# Mutating a nanobody against a HEAT repeat protein

The target is a HEAT repeat protein from Kineococcus xinjiangensis.

Target sequence: MPLDCCDDHEQYRRDKVADIQGQDVIAATDALLELALNDPDRAFVEDLLVRVLEQPGAVDVRALAVTCLGHTARIHGAIGHHRVLPLLAGLRNDLDPDVACRVDDALGDIEMFAPPSSGSESG

Starting nanobody, numbered sequentially: EVQLVESGGGLVQAGESLRLSCAASGSDFELGNEGWYRQPPGKQREGVAAIVLGSLIIYAESVKGRFAISKANAKNTVYLQMNSLRPEDTAVYYCKVRIGKVYYWGQGTQVTVSS

Structure prediction before any mutation:
């Protein structure tokens, strides 16, 4: 028996997660971005992005996930700083330079749109 | 209403080049993917190239070094330059773009590469 929009949303998420894990890098980055930009649940998106970055995977997908953490902060005005900031700091020294080079932009987005404290924005 | 117009396909010989264009009317591209997929005869659609979030450029392994994706923001147009074409590149090529949180597909343009 099919369920209503909540079950369709979970199937949509499962389909996109499957694409993210697949071998077609274009489809994988497309699916990751679709969830990161369109899914309204910040905690789900943040957890997905963190998991992508904590596991081995295609460099292009991991590089996109770094950038998407910054966009999550931009879209939602919030992010889990105590989880995300140490992860990003470690990725500055990632063996893949395409991943490492995205980190400062993501940190800049977080500072601008979801700062960890009430300090001055003039920096 | 958003419309995508694809052009530039055709029949060419192996080793030749083609340039595909995909122009959007009605609205500007938003932050997201602009990309190309292709469907070879009898196979499933596969990704070819994408510009992701305006700056990250990604290629399928089979086309790296031969194809180049680019865009002209002032024209709402994404391009695919296809060099050193092979018979295996024969497919219907589709652009895919994100506008207003919605993904749009072009109608497809045939590229046929004879040996």
């Amino acid at each position: 028996m099919p369920l209503d929009c909540c079950d369709d949303h979970e199937q949509y998420r499962r389909d996109k997660v499957a694409d993210i894990q697949g071998q077609d890098v274009i489809a994988a980055t497309d699916a990751l971005l679709e969830l990161a930009l369109n899914d309204p649940d910040r905690a789900f998106v943040e957890d997905l992005l963190v998991r992508v970055l904590e596991q081995p995977g295609a460099v292009d997908v991991r590089a996109l996930a770094v950038t998407c953490l910054g966009h999550t902060a931009r879209i939602h005005g919030a992010i889990g700083h105590h989880r995300v900031l140490p992860l990003l700091a470690g990725l500055r020294n990632d063996l893949d330079p395409d991943v490492a080079c995205r980190v400062d932009d993501a940190l800049g987005d977080i500072e601008m749109f979801a700062p960890p404290s009430s300090g001055s924005e003039s920096g | 209403e958003v419309q995508l117009v694809e052009s530039g396909g055709g029949l060419v010989q192996a080793g030749e080049s083609l340039r595909l264009s995909c122009a959007a009317s009605g609205s500007d591209f938003e932050l997201g993917n602009e990309g190309w997929y292709r469907q070879p005869p009898g196979k499933q659609r596969e990704g070819v190239a994408a510009i992701v979030l305006g700056s990250l450029i990604i290629y399928a392994e089979s086309v790296k070094g031969r194809f180049a994706i680019s865009k002209a923001n002032a024209k709402n147009t994404v391009y695919l330059q296809m060099n050193s074409l092979r018979p295996e590149d024969t497919a219907v090529y589709y652009c895919k773009v994100r506008i207003g949180k919605v993904y749009y597909w072009g109608q497809g343009t045939q590229v046929t590469v004879s040996s």

All structures and binding effects described here are computed predictions, and none has been measured.

1. The first step, A50->F in the nanobody's CDR2, is predicted to weaken binding greatly. Alanine rests its methyl group against the target's I26, whereas phenylalanine leaves the complex without a reliable modelled arrangement. The ring probably needs more room than this site offers. The starting design remains the parent sequence.

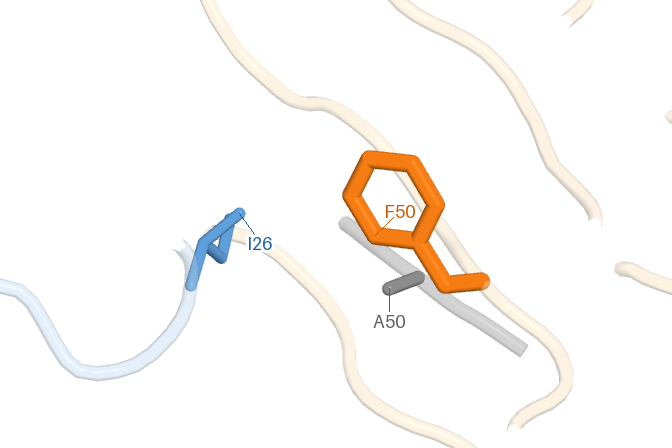
A50->F beside target I26, with the old side chain in gray, the new one in orange and the target in blue. In every panel, a dashed line is a polar contact in that particular model; the text goes by what most predictions agree on, which may be fewer bonds.

2. Y59->S, also in CDR2, leaves predicted binding about the same. Tyrosine and serine both merely graze the target's I26, which suggests that the ring contributes little to the interface. The mutation is not kept.

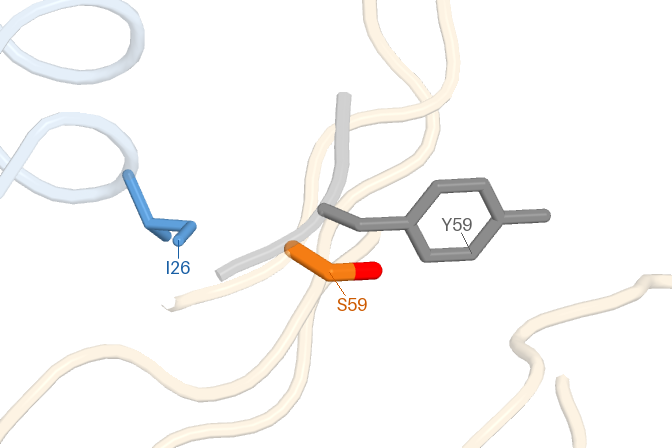
Y59->S near target I26.

3. With A50->R, binding is predicted to weaken. Arginine keeps the contact with target I26 and forms a salt bridge to target D30, while the binder's V52 and L53 gain packing. However, the binder's K96 loses its own bridge to D30, and its G47 loses a backbone hydrogen bond to target D24. The long side chain seems to fit only by displacing existing interactions, and A50 stays.

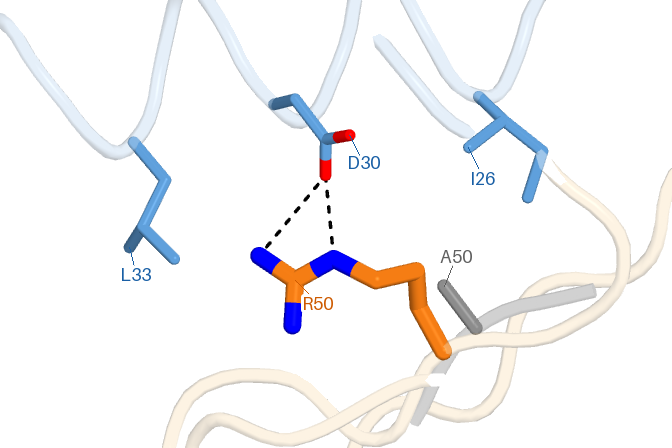
A50->R with target I26, D30 and L33.

4. K96->L in CDR3 is predicted to weaken binding sharply. Lysine lies against the target's D30 and pairs with its negative charge, but leucine hardly reaches it. The likely cost is an acidic group left in the interface without its positive partner. The parent sequence keeps K96.

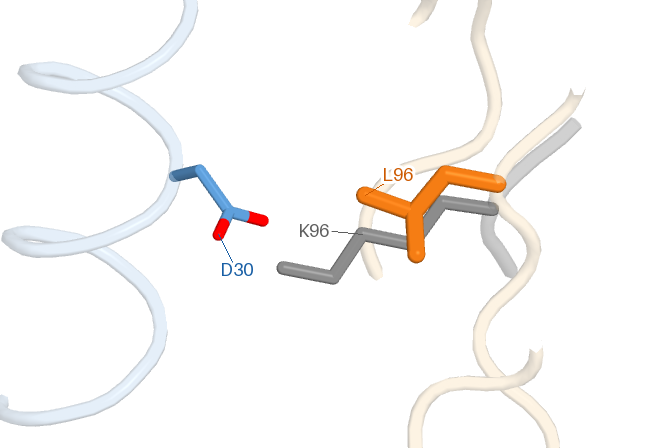
K96->L next to target D30.

5. For I58->G in CDR2, the prediction is much weaker binding. Isoleucine lies against the target's V25, I26, T29 and D60; with glycine, no dependable binding position emerges. Glycine offers neither side-chain packing nor a polar side chain, and it may also loosen the backbone. The mutation is discarded.

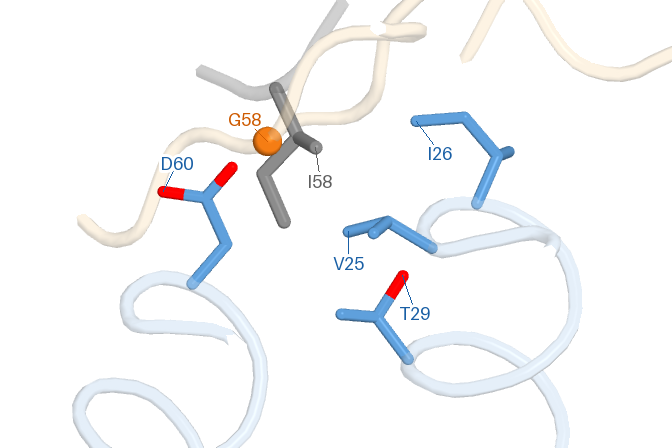
I58->G among target V25, I26, T29 and D60.

6. N33->R in CDR1 is predicted to weaken binding. A hydrogen bond to target D30 gives way to packing and a salt bridge, and the binder's V52 and L56 gain contacts. Yet its G47, A50 and Y103 lose their hold on target D24, I26 and E34, respectively. Another positive charge near D30 may shift the binder enough to outweigh the new bridge. The parent sequence is unchanged.

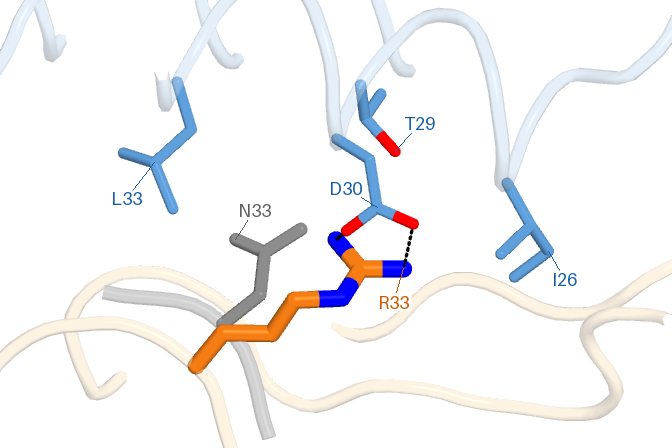
N33->R with target I26, T29, D30 and L33.

7. Together, L31->I and N33->R in CDR1 are predicted to weaken binding greatly. L31 has no stable target contact, and isoleucine only brushes target H71. Arginine bridges to target D30, meets L33, and hydrogen bonds to T29 and the I26 backbone, but the binder's G47 and A50 again lose their contacts. These changes do not explain why the pair fares worse than arginine alone. Neither mutation is kept.

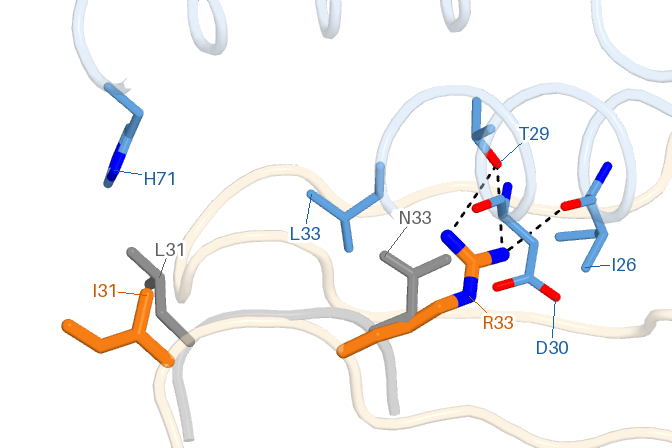
L31->I and N33->R with target I26, T29, D30, L33 and H71.

8. This step combines L56->Y in CDR2 with K96->S in CDR3, and predicted binding weakens severely. In the parent sequence, L56 touches target L64 and K96 pairs with target D30; the variant cannot be placed with confidence. Losing the lysine is a plausible cause, given step 4, but the tyrosine's effect cannot be separated. Both are dropped.

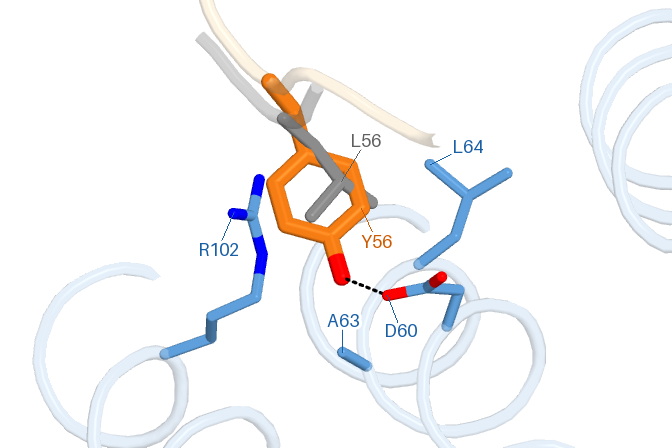
L56->Y with target D60, A63, L64 and R102.

9. Y59->E makes no appreciable difference to predicted binding. Like tyrosine, glutamate only skims target I26. Aromatic, small polar and acidic side chains behave alike here, so the position appears peripheral. Y59 stays.

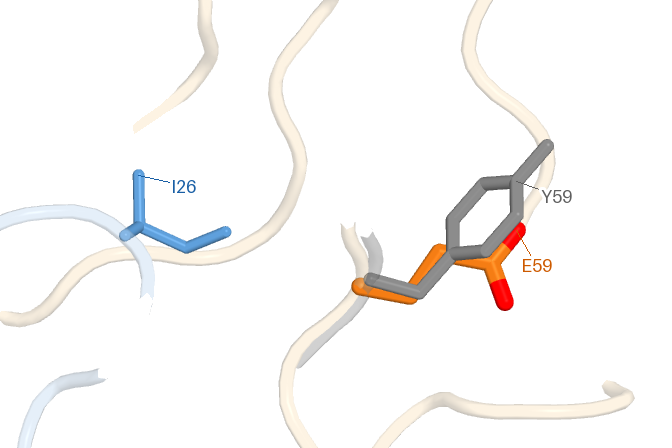
Y59->E near target I26.

10. A50->P is predicted to weaken binding by a wide margin. Where alanine nestles against target I26, proline yields no trustworthy model of the complex. Although compact, proline restricts the backbone and lacks an amide hydrogen, so it may distort the strand. Alanine is retained.

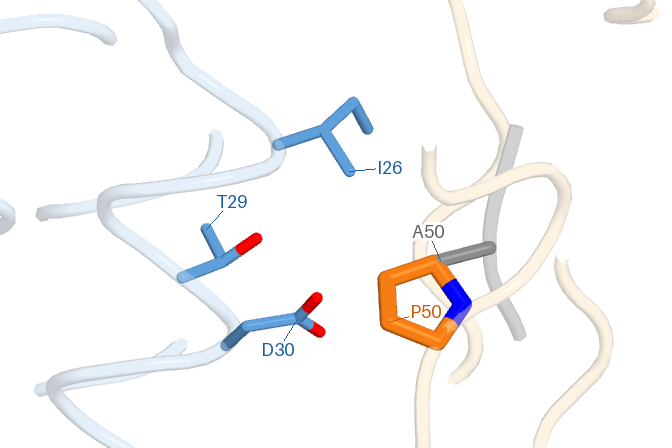
A50->P with target I26, T29 and D30.

11. N33->S is predicted to strengthen binding. Serine gives up asparagine's hydrogen bond to target D30 and only lightly touches D30 and L33, while the binder's K101 gains packing against target N38. The binder may settle a little differently, but the contacts do not clearly explain the gain. This variant becomes the parent sequence.

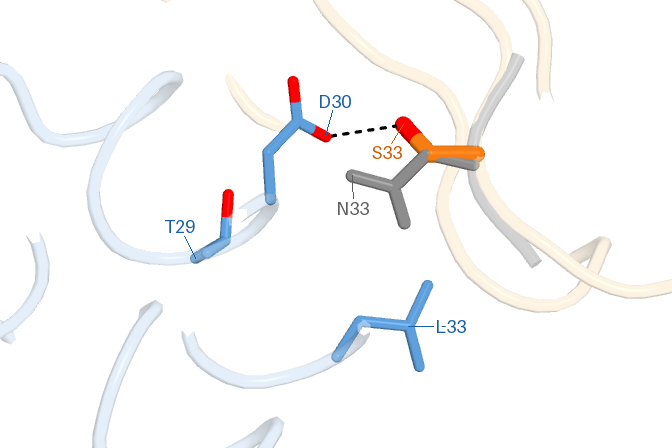
N33->S with target T29, D30 and L33.

12. After R98->I in CDR3, predicted binding is essentially unchanged. Arginine lies on target L37 and hydrogen bonds to N38. Isoleucine instead meets target D30 and E34, and the binder's K96 gains a salt bridge to E34. The gains and losses appear to balance, and R98 stays.

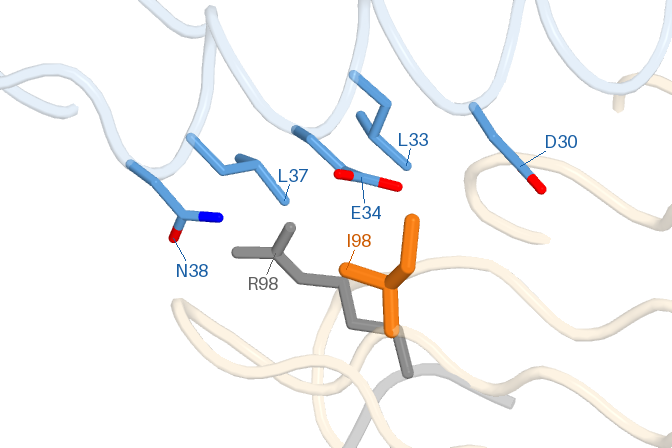
R98->I with target D30, L33, E34, L37 and N38.

13. L53->F in CDR2 is predicted to leave binding about level. Leucine contacts target L33, while the ring extends across L33, L37, L64, T67, C68 and H71. Meanwhile, the binder's V52 loses contact with target L64. This largely nonpolar patch seems to accept a ring, but wider coverage brings no net benefit. The parent sequence keeps L53.

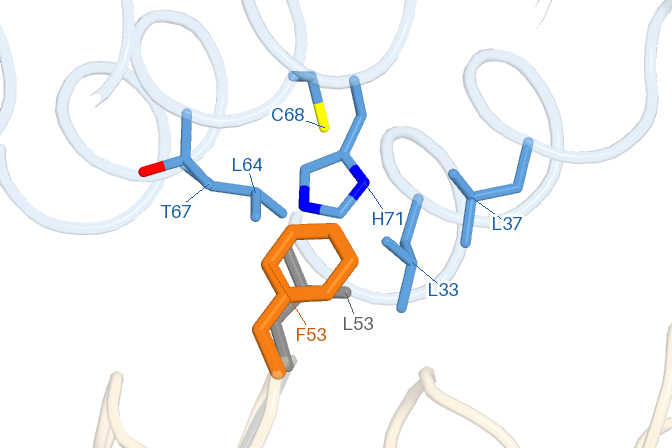
L53->F with target L33, L37, L64, T67, C68 and H71.

14. A50->F, now made in the parent sequence carrying S33, is predicted to weaken binding greatly. As in step 1, replacing the methyl group beside target I26 with a ring leaves no credible docking arrangement. Serine at 33 apparently does not relieve the presumed crowding, and A50 stays.

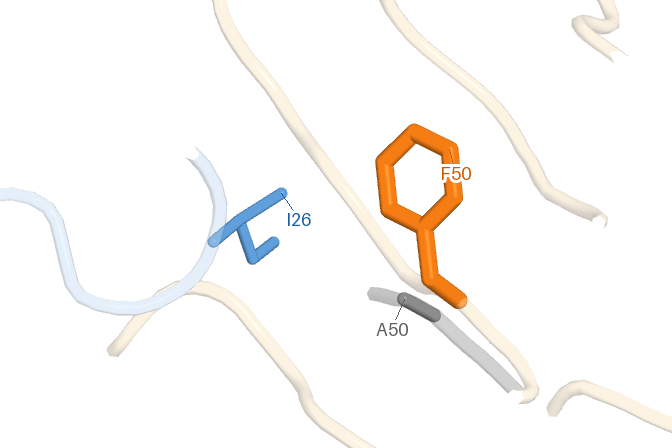
A50->F beside target I26.

15. With L31->V in CDR1, predicted binding holds steady. Leucine has no persistent target contact, and valine just grazes target L37. The binder's K101 stops packing against target N38, with little apparent cost. The mutation is not carried forward.

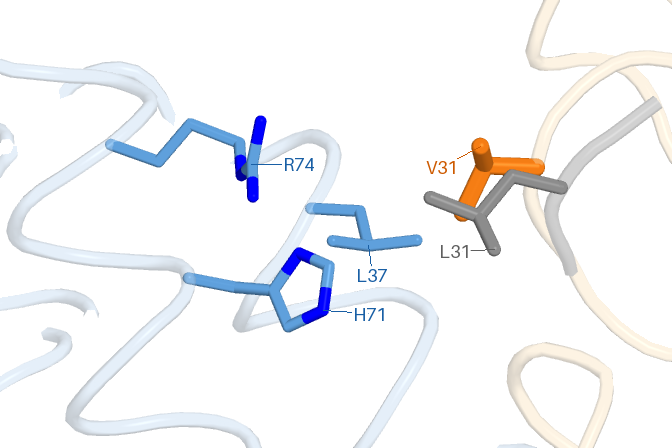
L31->V with target L37, H71 and R74.

16. I58->S is predicted to strengthen binding. Isoleucine's packing across target V25, I26, T29 and D60 narrows to contact with D60, now including a hydrogen bond. A hydroxyl suits a carboxylate better than a hydrocarbon does, which may account for the gain. It also suggests that lost bulk alone does not explain the glycine result in step 5. S58 joins the parent sequence.

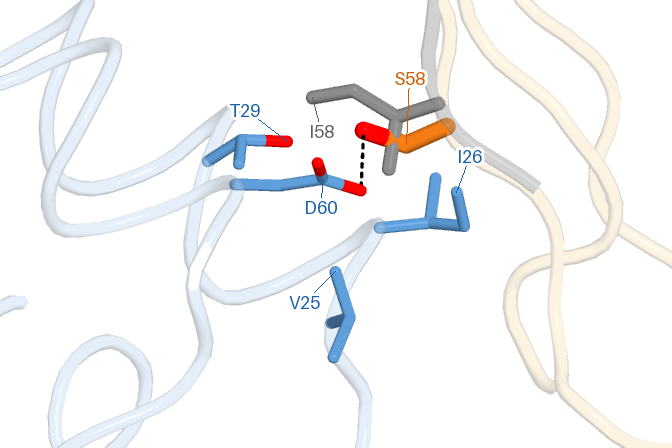
I58->S among target V25, I26, T29 and D60.

17. Pairing S33->F in CDR1 with V52->L in CDR2 is predicted to strengthen binding. In the current parent sequence, S33 hydrogen bonds to target D30; phenylalanine packs against it instead. Leucine keeps valine's contacts with target L33 and L64 and also reaches T29. The binder's L53, L56 and K96 gain packing against target L37, A63 and D30, respectively. A closer fit along the target helices is a reasonable explanation, though neither mutation can be credited alone. Both are kept.

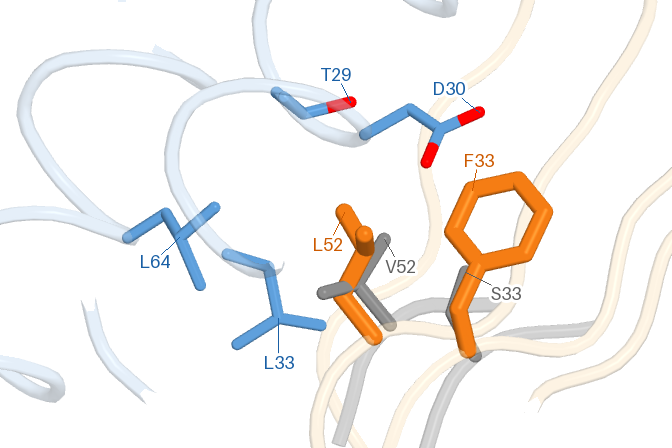
S33->F and V52->L with target T29, D30, L33 and L64.

The best design overall carries N33->F, V52->L and I58->S relative to the start. It is predicted to bind far more strongly than the starting nanobody, and its interface is modelled with confidence.

Final sequence: EVQLVESGGGLVQAGESLRLSCAASGSDFELGFEGWYRQPPGKQREGVAAILLGSLISYAESVKGRFAISKANAKNTVYLQMNSLRPEDTAVYYCKVRIGKVYYWGQGTQVTVSS

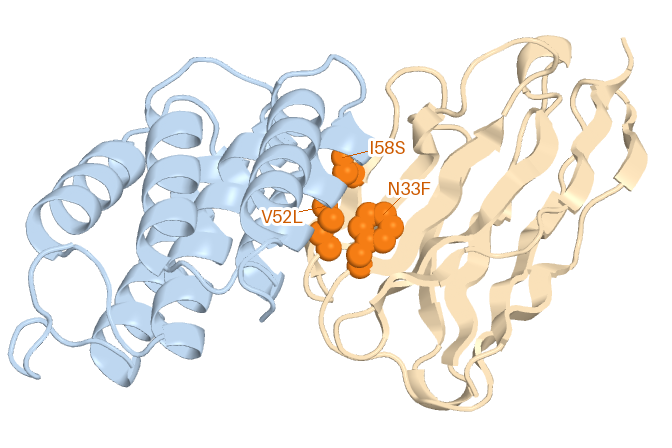
The whole final complex, with the target in pale blue, the binder in pale orange and the side chains that differ from the start as orange spheres.

Against this target, the predictions favor well-placed polar partners for its acidic residues. Target D30 takes a salt bridge from the binder's K96 and a hydrogen bond from framework Y37. Target D60 suits a small hydrogen-bond donor, serine, at binder position 58, and target D24 meets the backbone of the binder's G47. In CDR3, R98 and the K101 backbone hydrogen bond to target N38, while Y103 lies against target E34.

The predictions also favor leucines at binder positions 52, 53 and 56 over the nonpolar surface around target L33, L37 and L64, with phenylalanine at 33 supported only in combination with L52. Position 50 does best with a small alanine against target I26. The substitutions tried singly at binder positions 31, 53, 59 and 98 are tolerated without predicted gain.

The changes to avoid are bulk or proline at 50, glycine at 58, arginine at 33 and loss of the lysine at 96. Even a new salt bridge to target D30 can accompany weaker predicted binding when established contacts are lost elsewhere.